# Designing a nanobody against the phosphocarrier protein HPr

The starting design is a 123-residue nanobody (VHH) modelled against the bacterial phosphocarrier protein HPr.

Target sequence: MQKEIILKSTVGLHAKIASKLVQLATKYSVDVKLYYNDQVVDAKSILGLMSLAIPSGENIKLVANGEQAEIAIDEIVKLLG

Starting binder: ELQLVESGGGLVQAGGSLTVSCAASGFTVSDNWVGWSRQAPGKERELVAMITTDGDTYYADTVEGRFTISRDNAKNTLYLQMNSLKPEDTAMYYCVANIVIVEGGRRVYYQYWGQGTQVTVSG

Co-folded model of the target and the binder:
């Protein structure tokens, strides 16, 4: 399952938001990858998410695979969008 | 082969200090984002400290002012100095590294963990 969103958090993918994303990705039976430009990071990777330093307003792609991909994507979009 | 080996954990009294170490092999600590996470019983893992390739640092609010992350490039080792320890700092402390590999024209981010070292703070 794939979804493209605009990162609307005013601080971007900052440490606090990245931590919540990791918690959501770990909660569900899912593998989630985040694509930004030519970069790919596992949504469970806190250092990877922070190292991308994605600014607010940037377009990102979420790719989820697993039994709970749809619910995981919905929750992640609520967090980021 | 990438390895992260933590050491230096133990039992310490509240208010005390302790330094934990992470010996790295298979990559260069100063060339990568590295940090420390901790997991207390019944809680989620929490990133407590991080140092970037440029030497910039990040600390969780719960430890800022008490913990200091540093590295020794000659020993390829990451440190966490913990001062003014509190019982709530009791946790398994994990070294974590962010490794970037170029695959198929993309930068793919891989995260590696050590086995952890236990820190117990008694009141």
């Amino acid at each position: 399952m794939q979804k493209e969103i605009i990162l609307k958090s005013t601080v971007g993918l900052h440490a606090k938001i990245a931590s919540k994303l990791v918690q959501l990705a770990t909660k569900y039976s899912v593998d989630v990858k985040l694509y930004y430009n030519d970069q790919v990071v596992d949504a469970k990777s806190i250092l990877g998410l922070m190292s991308l330093a994605i600014p607010s307003g940037e377009n990102i792609k979420l790719v989820a695979n697993g039994e709970q991909a749809e619910i995981a994507i919905d929750e992640i979009v609520k967090l980021l969008g | 082969e990438l390895q992260l080996v933590e050491s230096g954990g133990g039992l310490v009294q509240a208010g005390g200090s302790l330094t934990v170490s992470c010996a790295a092999s298979g990559f260069t600590v100063s060339d990568n984002w590295v940090g420390w996470s901790r997991q207390a019983p019944g809680k989620e893992r929490e990133l407590v400290a991080m140092i970037t390739t440029d030497g910039d640092t990040y600390y969780a609010d719960t430890v800022e002012g008490r913990f200091t992350i540093s590295r020794d490039n000659a020993k390829n080792t990451l440190y966490l100095q913990m001062n003014s320890l509190k019982p709530e700092d009791t946790a398994m402390y994990y070294c974590v590294a962010n490794i970037v590999i170029v695959e198929g024209g993309r930068r793919v981010y891989y995260q590696y963990w050590g086995q952890g070292t236990q820190v117990t703070v008694s009141g």

All structures and binding effects here are model predictions, not experimental findings. Numbering is sequential along each chain, with no antibody scheme.

The binder's CDR3 pairs with an HPr strand, Arg107 and Tyr109 making backbone hydrogen bonds along target Asp38 to Val40. Nearby, binder Leu47, Met50, Val96 and Asn98 surround the target's Leu47 on a helix, while binder Trp33 and Tyr58 help cover target Met50. Both chains have a Leu47 and a Met50.

## The surface around target Leu47

The first mutant, M50L, changes a CDR2 methionine that rests against target Leu47 and Met50. The binder is predicted to bind about as well as before, so the starting sequence remains the working design. Leucine keeps only the contact with target Met50, suggesting that the methionine's extra reach adds little.

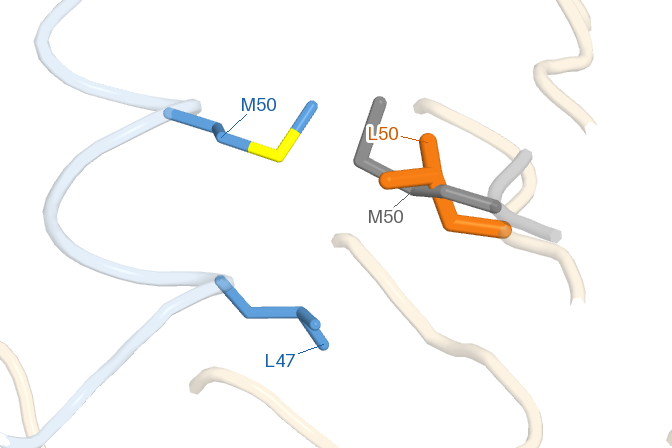
M50L beside target Leu47 and Met50, with the old side chain gray, the new one orange and target residues blue. Dashes in these pictures mark polar contacts in a single prediction; only those that persist from model to model count as bonds in the text.

A97L enlarges a CDR3 alanine that only grazes target Leu47. Carrying it, the binder is expected to be weaker than the working design. The mutant cannot be placed reliably on HPr, so contacts offer no explanation.

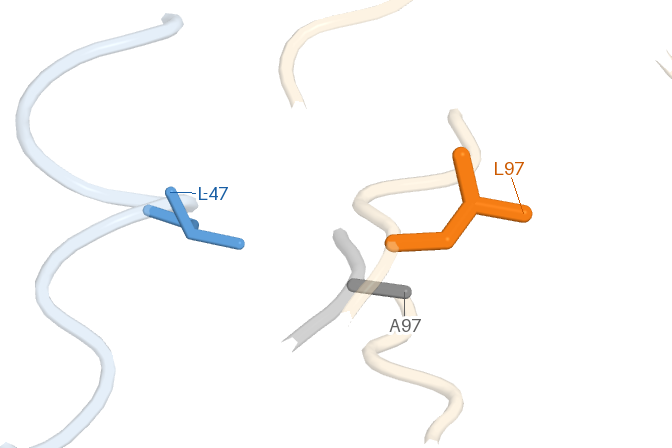
A97L near target Leu47.

V34Y puts an aromatic ring in place of a CDR1 valine, also in marginal contact with target Leu47. Predicted affinity is compromised. Again no dependable pose emerges; the ring may disturb the nanobody's own packing.

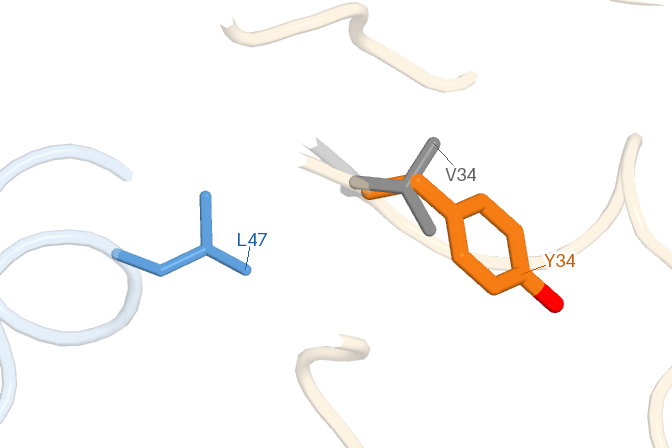
V34Y near target Leu47.

N98Y replaces the CDR3 asparagine that lies against target Leu47 and hydrogen-bonds to target Ser51. The mutation severely impairs modelled binding. Its pose is uncertain, but tyrosine is plausibly too bulky this close to the helix.

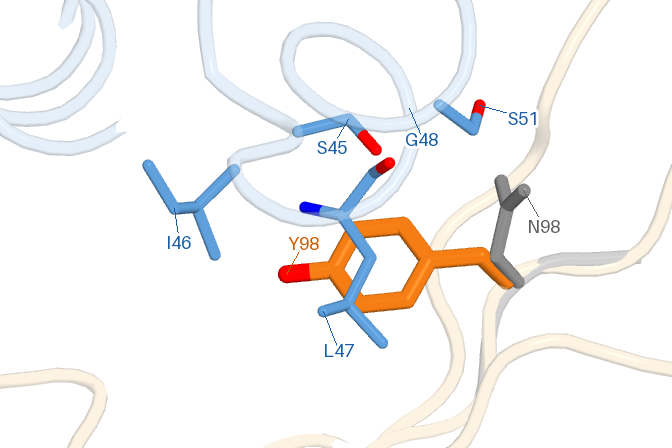
N98Y laid onto the working design's pose, beside target Ser45 to Gly48 and Ser51.

## CDR3 along the target strand

V102R/R106L changes two CDR3 residues: Val102 has no lasting contact with HPr, while Arg106 leans on target Tyr35, Asp38 and Val40. The pair is predicted to make the binder bind better, and this becomes the working design. Arg102 still makes no steady contact, Leu106 retains target Asp38 and Val40, and binder Arg107 gains a salt bridge to that aspartate. The bridge or the nonpolar packing on valine may help, but neither mutation can be credited alone.

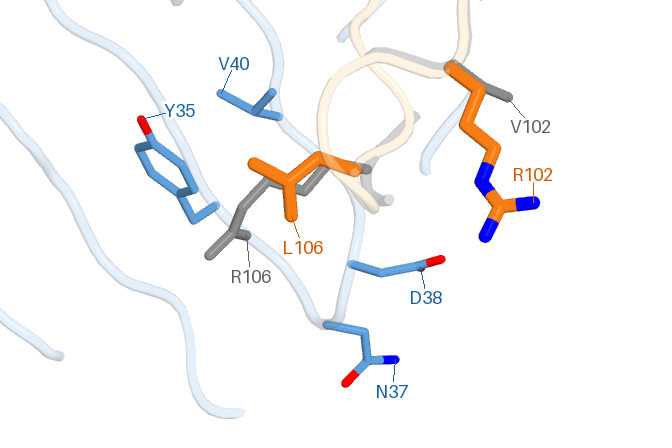
V102R/R106L with target Tyr35, Asn37, Asp38 and Val40.

G105R adds a long, basic side chain where a CDR3 glycine brushes target Asp38. With it, the binder is computed to be stronger, and the mutation is kept. Arg105 hardly engages the aspartate either, and the salt bridge from binder Arg107 disappears, so the contacts do not account for the gain.

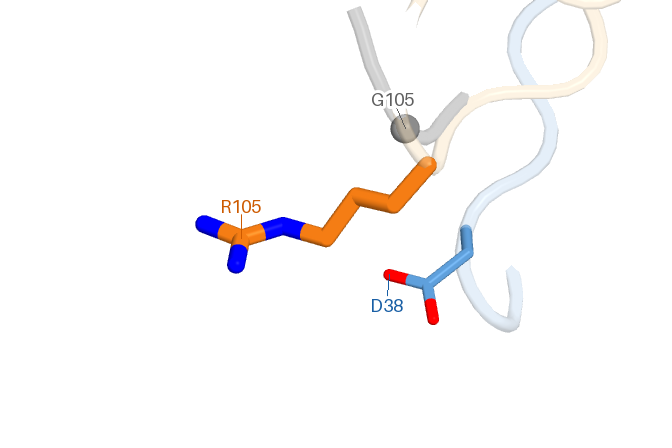
G105R near target Asp38.

Y109H alters a CDR3 tyrosine that hydrogen-bonds to target Gln39, pairs with the Val40 backbone and nestles against target Gln39, Val41, Gly48 and Leu52. Predicted affinity improves, and His109 joins the working design. Histidine keeps the hydrogen bonds and the packing on target Val41 and Leu52, and adds a bond to target Ser51. A compact polar ring seems to suit this spot between strand and helix.

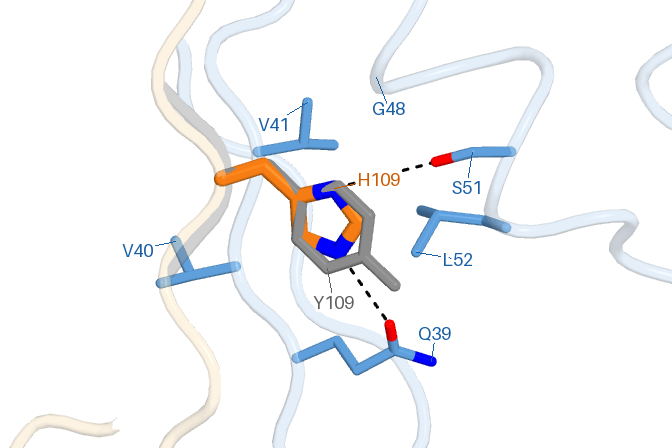
Y109H among target Gln39, Val40, Val41, Gly48, Ser51 and Leu52.

At this stage the working design also has a salt bridge from framework Asp61 to target Lys16, while its Asn98 no longer bonds to target Ser51. H109R exchanges the histidine linking target Gln39 and Ser51 for arginine. This impairs predicted binding, and histidine stays. Arginine preserves those links and reaches target Gly48, and binder Asn98 regains its bond, but the Asp61 bridge is lost. Hydrogen bonds alone appear insufficient; the ring's shape or rigidity may matter too.

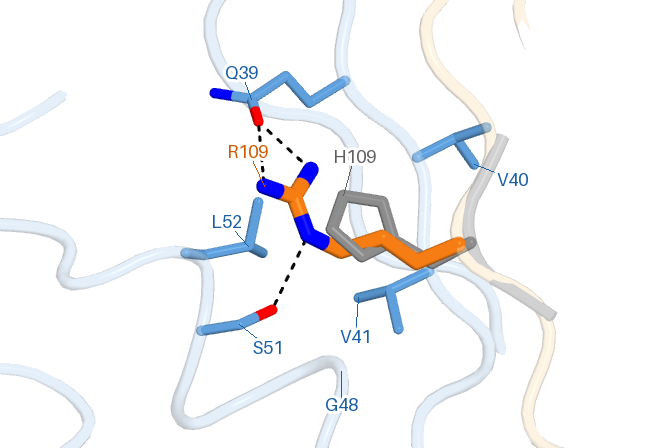
H109R among target Gln39, Val40, Val41, Gly48, Ser51 and Leu52.

## Contacts across helix and strand

N98Q/R105K lengthens the binder's amide beside target Leu47 and swaps the basic residue skimming target Asp38. The mutant is predicted to bind worse. Gln98 adds packing and a backbone hydrogen bond at target Gly48, while Lys105 stays peripheral. These contacts do not explain the loss, which could come from either mutation.

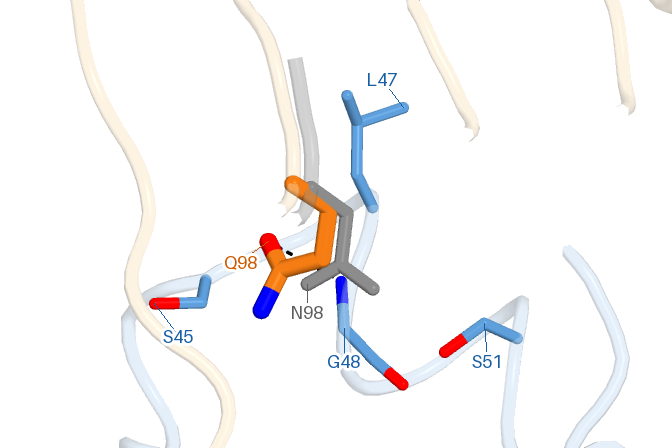
N98Q with target Ser45, Leu47, Gly48 and Ser51.

Y58K/Q111G replaces the CDR2 tyrosine covering target Ala15 and Met50, and the CDR3 glutamine that sits on target Ser45 and hydrogen-bonds to the target's Ile46 and Leu47 backbone. Carrying both, the binder is expected to be weaker. Both positions nearly lose touch with HPr and the Asp61 bridge goes, although binder Glu44 meets target Gln23. Lost aromatic packing, lost hydrogen bonds or both could be responsible.

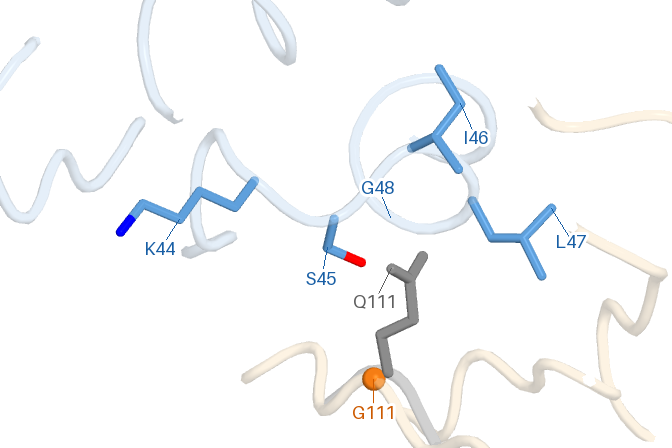
Q111G beside target Lys44 to Gly48.

W33Y/R107K changes the CDR1 tryptophan lying over target Met50 and Ser51, and the strand-pairing arginine against target Gln39. Predicted affinity is essentially unaltered, and the pair is not adopted. Tyr33 touches only target Ser51, Lys107 reproduces arginine's contacts, binder Asn98 bonds to that serine again, and the Asp61 bridge drops out. Keeping one side chain aromatic and the other long and basic probably preserves enough of the fit.

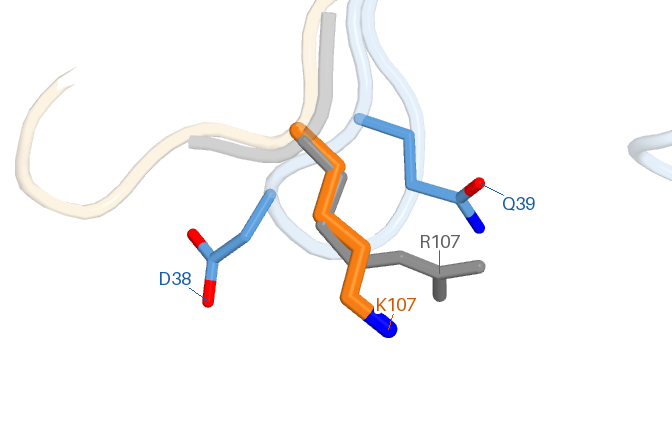
R107K with target Asp38 and Gln39.

V108L/H109L puts leucines in place of the CDR3 valine on target Val40 and the histidine bonded to target Gln39 and Ser51. Modelled binding falls sharply. Leu108 still meets target Val40, and Leu109 keeps the backbone pairing and hydrophobic packing, but the histidine's side-chain hydrogen bonds vanish. Their loss is a likely cause, though V108L may contribute.

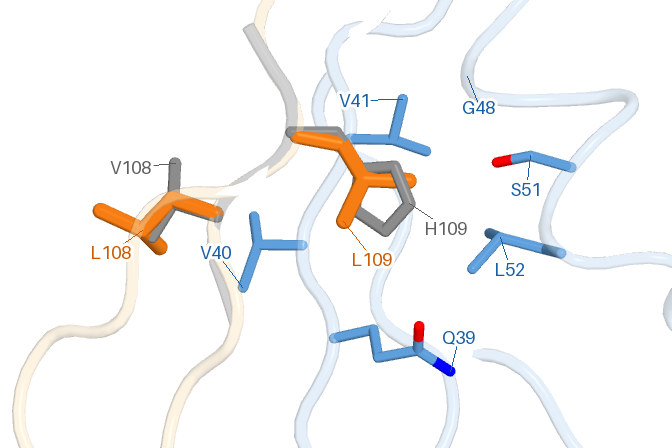
V108L/H109L among target Gln39 to Val41, Gly48, Ser51 and Leu52.

Q111Y substitutes a ring for the glutamine that grips the backbone of target Ile46 and Leu47. The prediction is worse binding. Tyrosine lies against target Ser45 and Leu47 without those hydrogen bonds, and a new bond from binder Glu44 to target Gln23 does not compensate. Backbone groups at the start of a helix often lack partners, which may be why an amide suits this site.

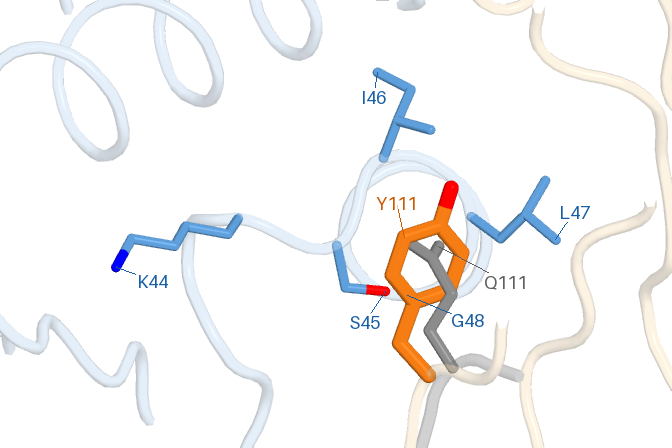
Q111Y beside target Lys44 to Gly48.

R105L removes the charge from the CDR3 residue at the fringe of target Asp38. With leucine, the binder is expected to be about as strong as the working design, which keeps arginine. Leu105 remains marginal, binder Arg107 recovers its salt bridge to the aspartate, and the Asp61 bridge is lost. The earlier gain here may therefore owe more to replacing flexible glycine than to adding charge.

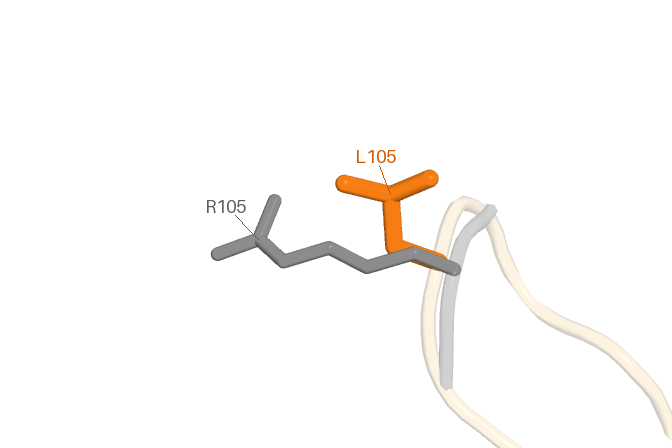
R105L, with no target residue close enough to be drawn.

N98M/R107S replaces the binder's asparagine on target Leu47 and its arginine on target Gln39. Predicted affinity is heavily compromised. Met98 still touches the leucine, and Ser107 keeps the backbone pairing but lets go of the glutamine. Binder His109 now rests on that glutamine, and binder Gln111 bonds to target Ser45. A short side chain at 107 or a larger one at 98 could be at fault.

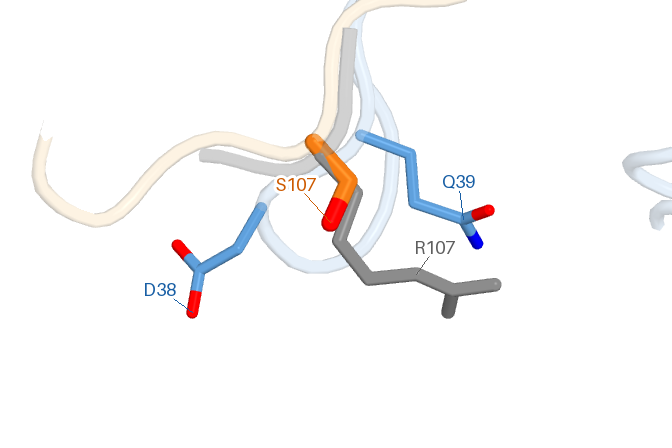
R107S with target Asp38 and Gln39.

## The start of the target helix

Q111G, now alone, removes the side chain that contacts target Ser45 and the Ile46 and Leu47 backbone. The resulting binder is predicted to be weaker. Glycine scarcely reaches the serine and loses the backbone bonds, while binder Glu44 engages target Gln23. The mutation thus costs something without Y58K, supporting a role for those bonds.

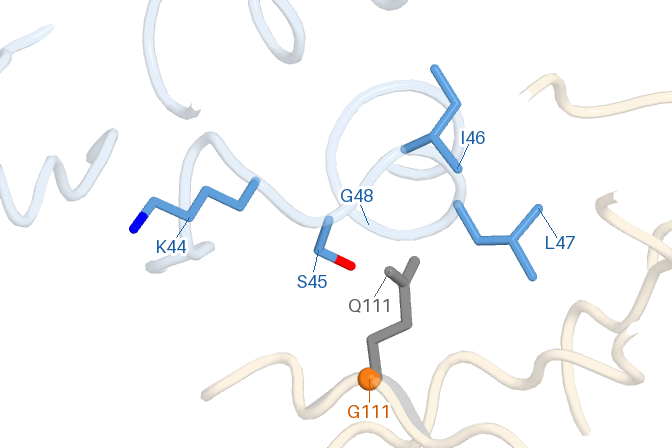
Q111G beside target Lys44 to Gly48.

W33L/Q111Y changes that same glutamine along with the tryptophan over target Met50 and Ser51. Computed affinity declines. Leu33 contacts target Leu47 and Ser51, Tyr111 again lacks the backbone bonds, and the Asp61 bridge is absent. Since Q111Y is unfavorable alone, the effect of W33L remains unclear.

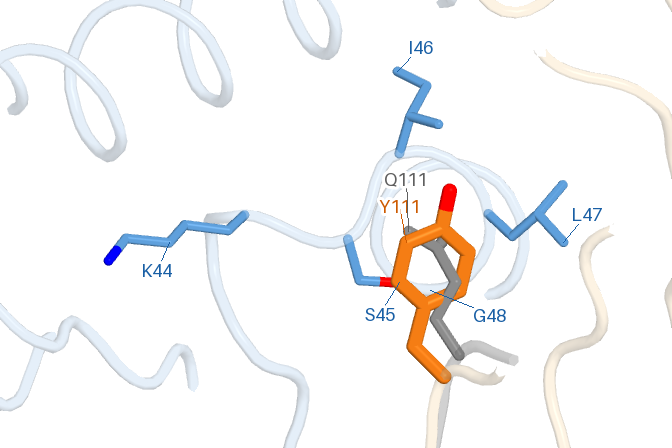
Q111Y beside target Lys44 to Gly48.

G35V adds a branched side chain to a CDR1 glycine just within reach of target Leu47. It greatly impairs predicted binding. Binder Val35 and Trp33 now press on that leucine, but binder Leu47 and Val96 lose it, and the Asp61 bridge breaks. New hydrogen bonds to target Asn37 and Ser45 do not make up for this. Valine probably fills space that the target's leucine needs.

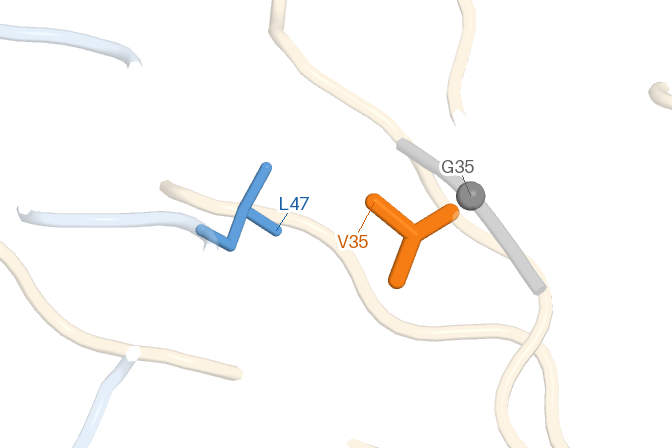
G35V beside target Leu47.

## What HPr wants from a binder

The best design carries V102R/G105R/R106L/Y109H and is predicted to bind far better than the start, with a confidently modelled interface.

Final binder: ELQLVESGGGLVQAGGSLTVSCAASGFTVSDNWVGWSRQAPGKERELVAMITTDGDTYYADTVEGRFTISRDNAKNTLYLQMNSLKPEDTAMYYCVANIVIREGRLRVHYQYWGQGTQVTVSG

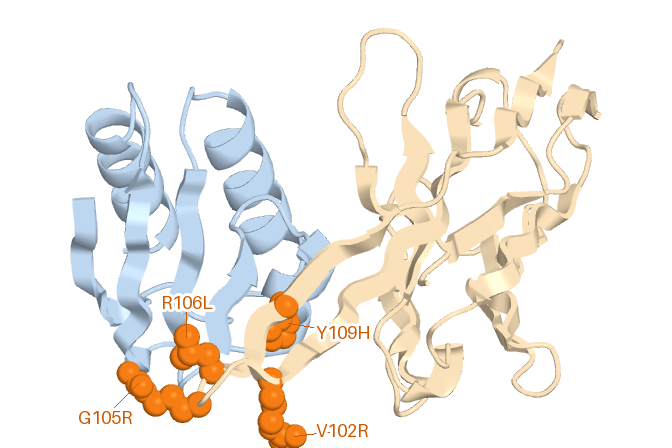
The final complex, with HPr pale blue, the binder pale orange and side chains that differ from the start as orange spheres.

The predictions favor a hydrophobic cradle for target Leu47, formed by binder Leu47, Met50 and Val96, with Asn98 alongside and Gly35 leaving room. Binder Trp33 and Tyr58 cover target Met50, and the amide of binder Gln111 holds the backbone at the start of the helix. Along the strand, they favor backbone pairing through binder positions 107 and 109, probably a long basic side chain at 107, and histidine at 109 to link target Gln39 and Ser51.

In the models, the binder tolerates leucine at 50 or 105, and Tyr33 together with Lys107; its Asp61 salt bridge can be lost without a net penalty. The changes to avoid are added bulk at 34, 35, 97 or 98, loss of the amide at 111, and arginine or probably leucine at 109.